# Editing a nanobody against an actinomycete cupin

The starting design was a 126-residue nanobody with its CDR2 and CDR3 loops set against a strand of its target, a Cupin 2 conserved barrel domain-containing protein from Actinomycetes.

Target: MDARRVRRWSVVLQPGEALDYVAADWADTLVVVTRGELELECRSGRRARFAAGAVLAPAAIPVRRLLNPGPEPLMLSAVARRPHR

Starting nanobody: QVQLQESGGGLVQPGSSLRLSCAASGFTFSKYGMHWVRQAPGKGPEWVSIIDPNSLLINYATSVKGRFSISRDNPSKTLYLQMNSLRPEDSAVYYCARAKRKYILYPGDLDGIDYRGQGTQVTVSS

Backbone model:
Amino acid sequence: MDARRVRRWSVVLQPGEALDYVAADWADTLVVVTRGELELECRSGRRARFAAGAVLAPAAIPVRRLLNPGPEPLMLSAVARRPHR
Amino acid sequence: QVQLQESGGGLVQPGSSLRLSCAASGFTFSKYGMHWVRQAPGKGPEWVSIIDPNSLLINYATSVKGRFSISRDNPSKTLYLQMNSLRPEDSAVYYCARAKRKYILYPGDLDGIDYRGQGTQVTVSS
Repeated sequence: MDARRVRRWSVVLQPGEALDYVAADWADTLVVVTRGELELECRSGRRARFAAGAVLAPAAIPVRRLLNPGPEPLMLSAVARRPHR
Repeated sequence: QVQLQESGGGLVQPGSSLRLSCAASGFTFSKYGMHWVRQAPGKGPEWVSIIDPNSLLINYATSVKGRFSISRDNPSKTLYLQMNSLRPEDSAVYYCARAKRKYILYPGDLDGIDYRGQGTQVTVSS
């Protein structure tokens, strides 16, 4: 795949902060937890935690929001493919 | 109404320092990543630097790394750029700019910006 068609971004959340999940923002996206602990809250109310080093595809999970449940900053790195024009 | 007002530009000699400020209003400043972007006459915009809402992720264009320092003060809703060892090629209008979405950082990506100010002129000449 052409690397010029890749979009990169990051998320930084302090302890207790949360980010609402917007499906369009995370389509075709791989996410790496680079620091701290990520908690995903699913639409069912169930929750899952991922430590630093974890790799996930949020679009494959019925995510409602992303949370930092831990005592240190949460950092995520995201890579998504841009649609070919 | 999102407003960004840059100040602190001027005419200086090579090797000088300047500190730019950007006053922000009309949005929750503490929840957005912020950028500096510059534009020299006859050139397209050039991304300069980014800082996350909590000053934990900071990055610079290669051309300014080691000379420029970005910072922010969330209580006063102010973004800063400390520019040291200025060179003639740093001459440009400098813009303060806001990331499109809360908490999301778009390092080096001009398409990740939704608002910028009117700019402040920096001129480095002998």

The complexes described here were computer models, and every binding outcome was predicted from them rather than measured. Numbering is sequential along each chain, not by an antibody scheme.

In CDR3, L105 made a main-chain hydrogen bond with target S10, while I104 and Y106 lay against target W9 and Y103 against target L13 and E17. Salt bridges joined binder R101 to target D25, and binder D109 and D111 to target R82. In CDR2, D52, L56 and L57 gathered around target V12, with L56 also reaching target P73 and M75 and N54 resting on target Q14.

## D52->M

Binder D52->M was predicted to destabilize the complex. The aspartate had rested on target V12, and with methionine the nanobody could not be placed reliably. A hydrophobic neighbour might seem to suit valine, but this site may need a short or polar side chain.

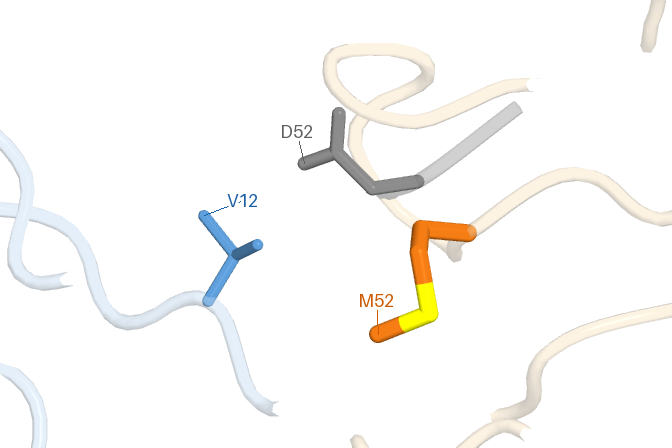
Binder D52->M beside target V12, with the old side chain gray, the new one orange and target residues blue. Only one of the repeated predictions is pictured each time, with dashes for its possible hydrogen bonds; the text counts only contacts that most of the models share.

## L56->F, L57->E, R101->Q and L105->I

Together, L56->F, L57->E, R101->Q and L105->I left predicted stability about unchanged. Binder F56 lay on target Q14 and P73, E57 grazed target S10 and M75, and Q101 held target D25 by a hydrogen bond instead of a salt bridge. Binder I105 kept leucine's contacts with target S10. Gains and losses may have cancelled, and the start remained the incumbent, the best design so far.

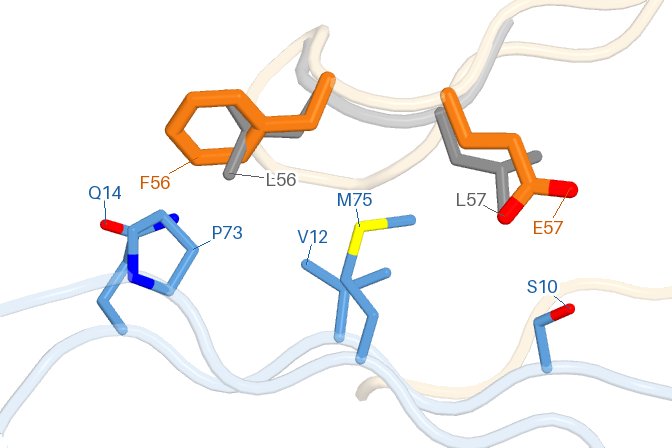
Binder L56->F and L57->E with target S10, V12, Q14, P73 and M75.

## D52->P, N54->D, L57->R and L105->R

A less stable complex was predicted for D52->P, N54->D, L57->R and L105->R. The original residues had touched target S10, V12 and Q14, and no dependable binding geometry emerged without them. With both loops altered, no single edit could be blamed.

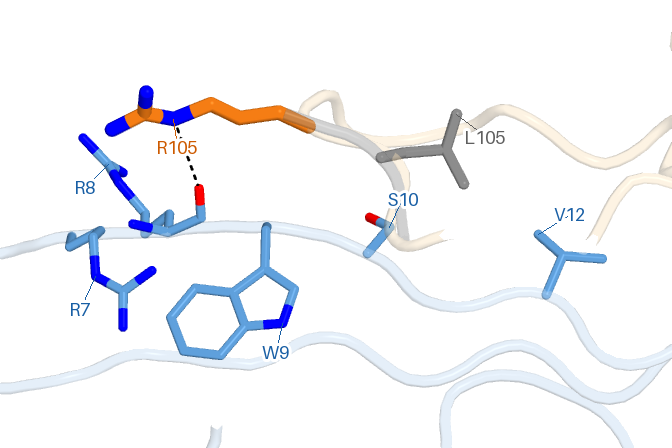
Binder L105->R with target R7, R8, W9, S10 and V12.

## P107->I

P107->I was predicted neither to stabilize nor to destabilize the complex, and was not kept. The proline had made no consistent contact, and isoleucine only brushed target R8 and S10, perhaps too lightly to matter. A hydrogen bond also appeared between binder N54 and target E17.

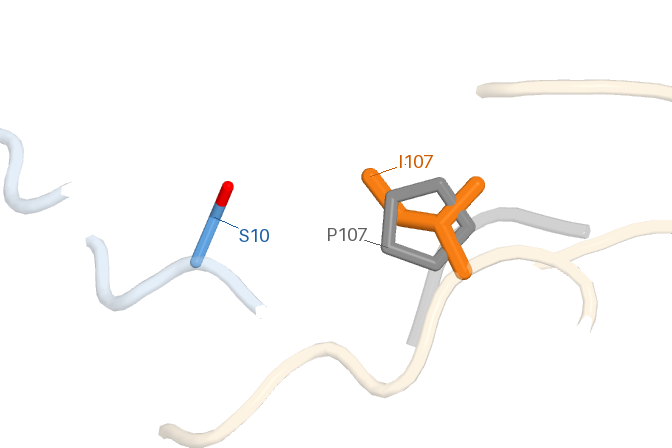
Binder P107->I near target S10.

## D52->N and R101->W

The pair D52->N and R101->W was predicted to destabilize the complex. The variant had no trustworthy placement. It removed both the acid beside target V12 and the positive charge paired with target D25; either loss, or tryptophan's bulk, could have been responsible.

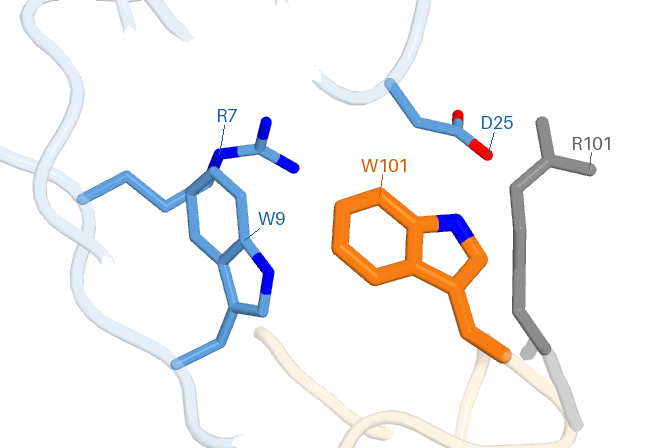
Binder R101->W with target R7, W9 and D25.

## D52->E, L57->Y, I104->D and D111->S

Predicted stability fell with D52->E, L57->Y, I104->D and D111->S, and the nanobody's position became uncertain. The edits enlarged two side chains beside target V12, put a charge where isoleucine had covered target W9, and removed an acidic partner of target R82. Burying a carboxylate is generally costly, though this variant did not isolate that effect.

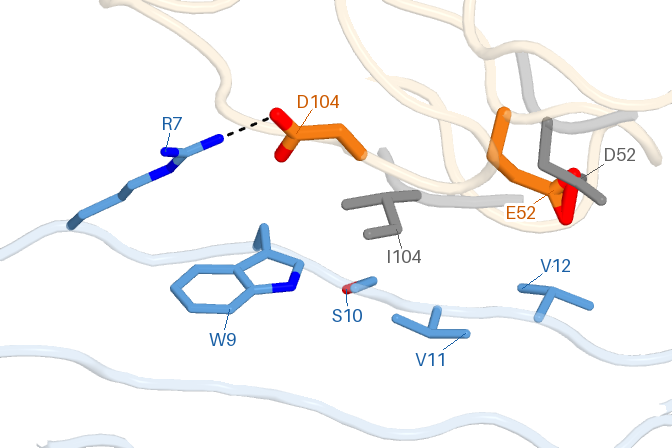
Binder I104->D and D52->E with target R7, W9, S10, V11 and V12.

## R101->H

On its own, R101->H was predicted to destabilize the complex. Arginine had formed a salt bridge with target D25, and the histidine variant settled into no clear arrangement. A shorter, mostly neutral ring probably substituted poorly for a flexible side chain in this version of the loop.

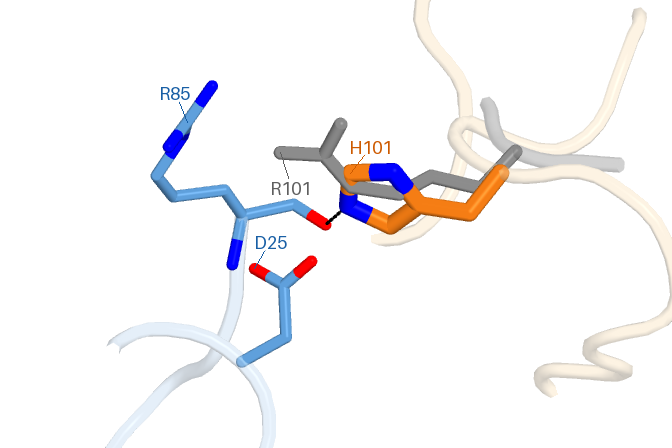
Binder R101->H with target D25 and R85.

## L56->F

L56->F made no real difference to predicted stability, so the incumbent stood. Phenylalanine covered target V12, P73 and M75 as leucine had, suggesting that this nonpolar patch accepted either. Elsewhere, binder N54 gained a hydrogen bond to target E17, and binder D52 lost its packing against target V12.

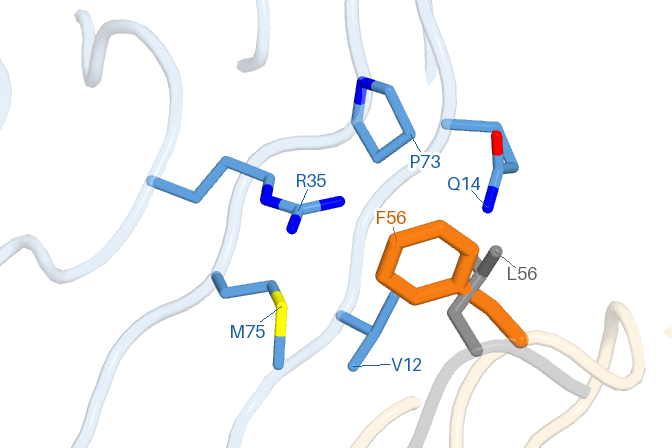
Binder L56->F with target V12, Q14, R35, P73 and M75.

## L57->E

L57->E was predicted to stabilize the complex, and this variant became the incumbent. Leucine had leaned on target V12, whereas glutamate hydrogen-bonded to target S10. A carboxylate is a good acceptor for a serine hydroxyl, which plausibly outweighed the lost packing, including that of binder L105 on target S10.

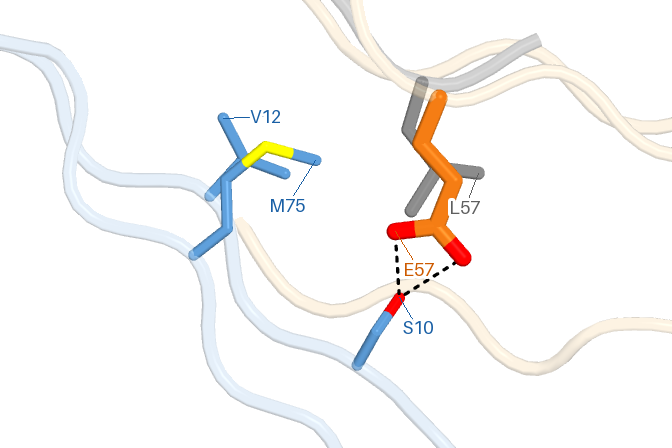
Binder L57->E with target S10, V12 and M75.

## Y106->Q

Added to the E57 incumbent, Y106->Q was predicted to be about neutral and was not retained. Tyrosine had lain against target R7 and W9, while glutamine kept only W9. Binder Y103 lost a main-chain bond with target V12, but binder K100 no longer sat near the like-charged target R7, a possible compensation.

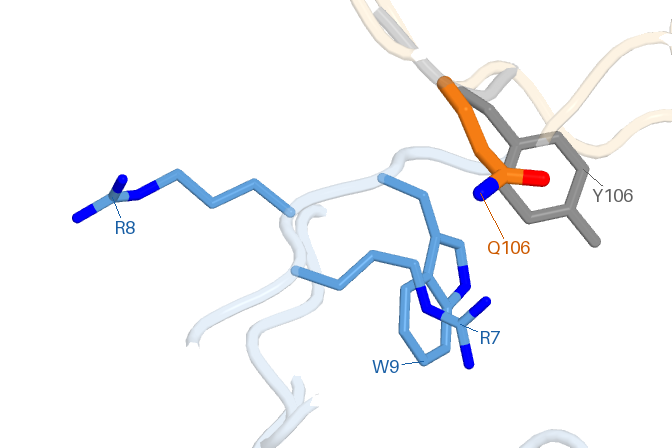
Binder Y106->Q with target R7, R8 and W9.

## D109->Y

With D109->Y, the modelled complex was about as stable as the incumbent's, and aspartate stayed. Its salt bridges to target R7 and R82 gave way to tyrosine packing against R7 and hydrogen-bonding to the backbone of target R8. Binder D111 picked up a salt bridge with R7, and binder K100 no longer lay close to that arginine, so the exchange apparently balanced.

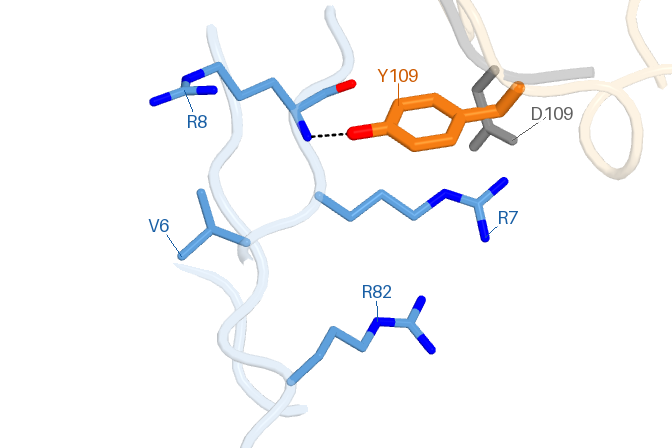
Binder D109->Y with target V6, R7, R8 and R82.

## L105->R

L105->R alone was predicted to destabilize the complex severely. Leucine's main chain had bonded to target S10, and the arginine variant could not be docked convincingly. Arginine can make the same backbone bond, so its long, charged side chain was the likely problem.

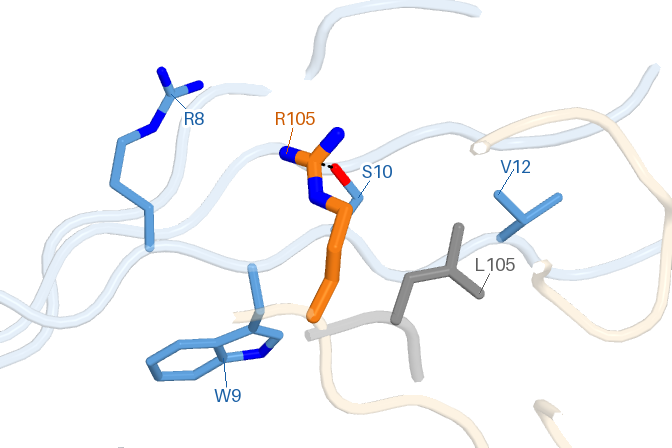
Binder L105->R with target R8, W9, S10 and V12.

## I104->N and G112->N

Destabilization was predicted for I104->N with G112->N, and the binding mode was unresolved. Isoleucine had packed against target W9 and L19, while glycine had only skimmed target R7. An amide probably suited that hydrophobic surface poorly, although losing glycine's flexibility could also have mattered.

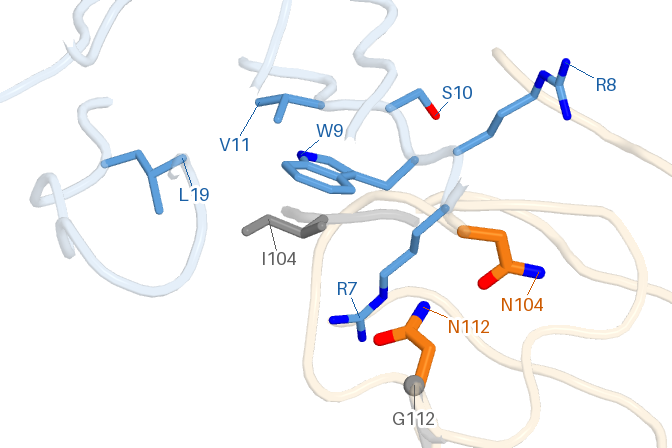
Binder I104->N and G112->N, laid onto the earlier design's pose, with target R7 to V11 and L19.

## Y103->R and P107->I

Y103->R with P107->I was predicted to stabilize the complex greatly, and both joined E57 in the incumbent. Binder R103 gave up tyrosine's main-chain bond with target V12, but lay along target L13 and L19 and formed a salt bridge with target E17. Where proline had hardly touched, binder I107 packed against target R8 and W9 and made a main-chain hydrogen bond with R8.

Unlike proline, isoleucine has a backbone NH, which may have extended the pairing along the strand. Yet P107->I alone had been neutral in the starting design, so the gain may have depended on R103 or on the combination.

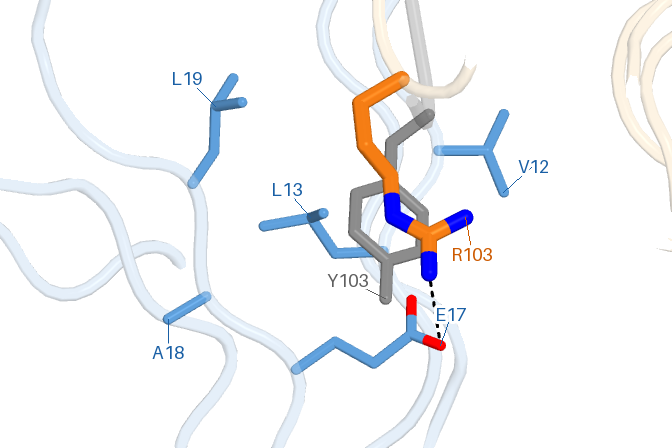
Binder Y103->R with target V12, L13, E17, A18 and L19.

## L105->E

A large predicted destabilization followed L105->E. The incumbent had paired with target S10 through this residue's backbone, but the variant found no reliable fit. Since arginine had also fared badly, the site seemed intolerant of a full charge of either sign, perhaps because it was partly shielded from water.

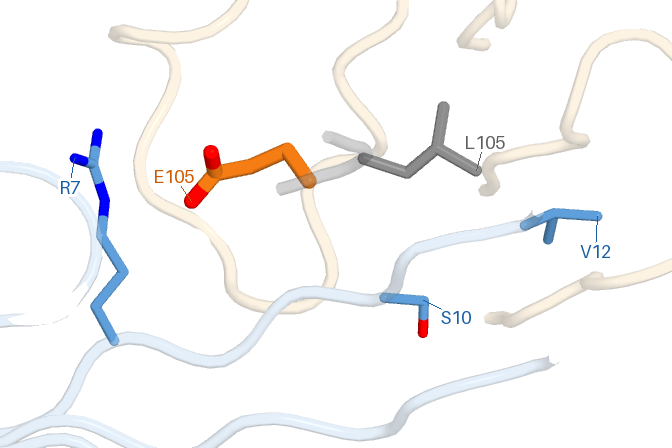
Binder L105->E, laid onto the earlier design's pose, with target R7, S10 and V12.

## L56->E and R103->N

L56->E and R103->N were together predicted to destabilize the complex sharply. Binder E56 lost leucine's contact with target M75 and set a charge against nonpolar V12 and P73. Binder N103 hydrogen-bonded to target E17 and the V12 backbone but gave up the salt bridge and the L19 contact. Binder Y106 also came off target R7 and W9. The added hydrogen bonds apparently could not repay these losses.

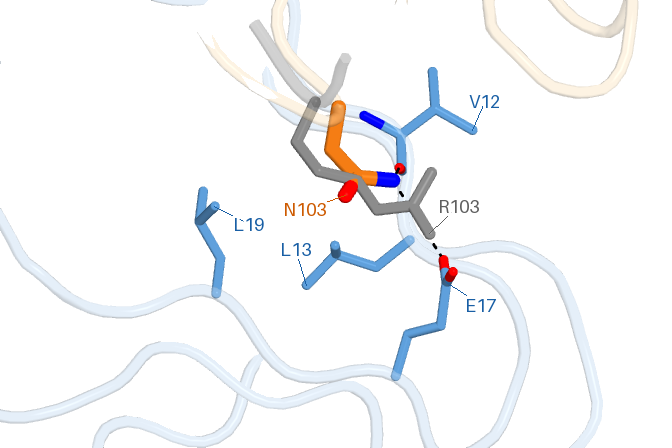
Binder R103->N with target V12, L13, E17 and L19.

## L105->H

The prediction for L105->H was a more stable complex, and the edit was carried forward. Histidine kept the main-chain bond with target S10 and added packing against S10 and V12, although binder D52 lost its own V12 contact. A flat, largely uncharged ring may have covered the strand without the penalty of a full charge.

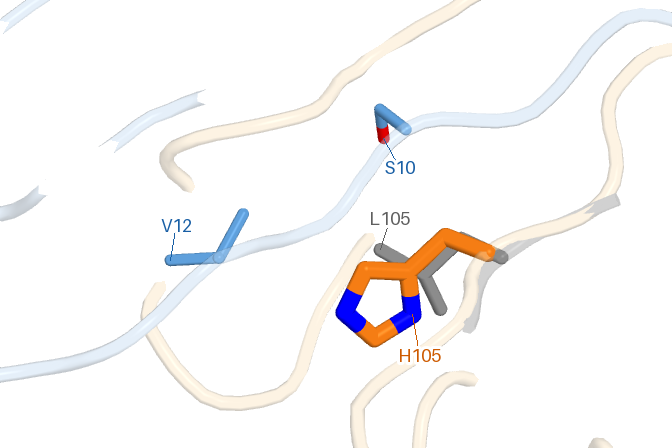
Binder L105->H with target S10 and V12.

## R101->N, R103->G, I104->L and I113->L

The combination R101->N, R103->G, I104->L and I113->L was predicted to stabilize the complex and became the incumbent. The salt bridges to target D25 and E17 disappeared: binder N101, like L113, had no lasting contact, and G103 only grazed the target. Binder L104 kept target W9 and exchanged L19 for D25 and W26, while binder H105 gained target V11. Glycine may have let the loop settle closer, but the contacts did not fully explain the gain, and no edit was isolated.

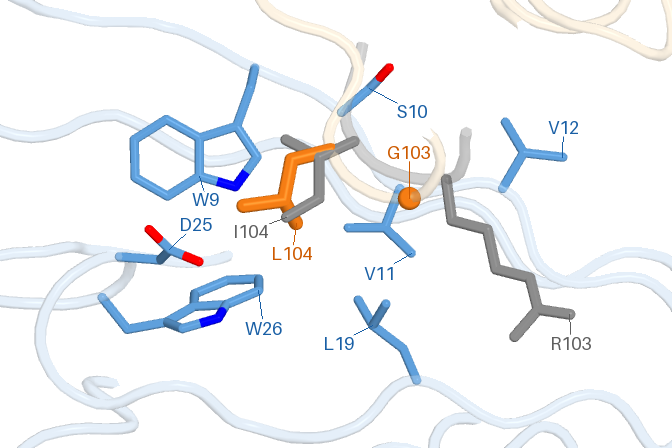
Binder I104->L and R103->G with target W9 to V12, L19, D25 and W26.

## The final design

That variant was the best overall, with a confidently modelled interface and a complex predicted to be far more stable than the starting one. It carried L57->E, R101->N, Y103->G, I104->L, L105->H, P107->I and I113->L.

Final nanobody: QVQLQESGGGLVQPGSSLRLSCAASGFTFSKYGMHWVRQAPGKGPEWVSIIDPNSLEINYATSVKGRFSISRDNPSKTLYLQMNSLRPEDSAVYYCARAKNKGLHYIGDLDGLDYRGQGTQVTVSS

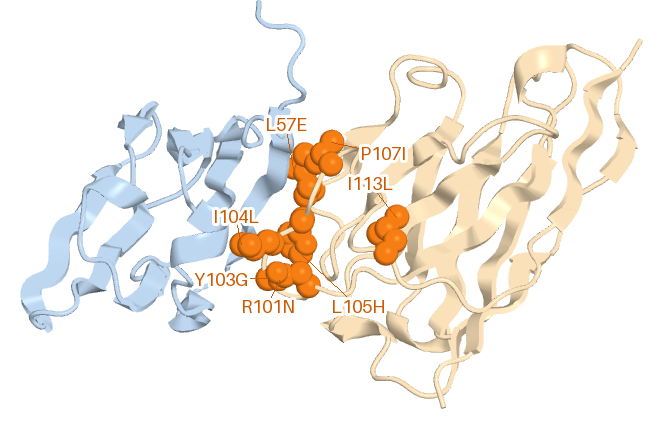
The whole final complex, with the target pale blue, the binder pale orange and side chains that differ from the start as orange spheres.

## What this target wants from a binder

The predictions favored a CDR3 running along the target strand from R7 to V12, with main-chain hydrogen bonds from binder 105 to target S10 and binder 107 to target R8. Around target W9 they favored aliphatic residues at binder 104 and 107, with tyrosine or glutamine at 106. Histidine did best at 105. Binder D109 paired with target R7, though tyrosine served about as well, and the salt bridges from 101 and 103 were dispensable in the final loop.

In CDR2, the models favored leucine or phenylalanine at 56 over target V12, P73 and M75, and glutamate at 57 for target S10, while N54 hydrogen-bonded to target Q14.

They argued most clearly against a full charge at binder 105, and also against histidine at 101 in the starting loop. Every variant replacing binder D52 did worse, although its contacts did not explain why. Polar residues at 104 and an acid at 56 also looked unfavorable, but were tested only alongside other edits.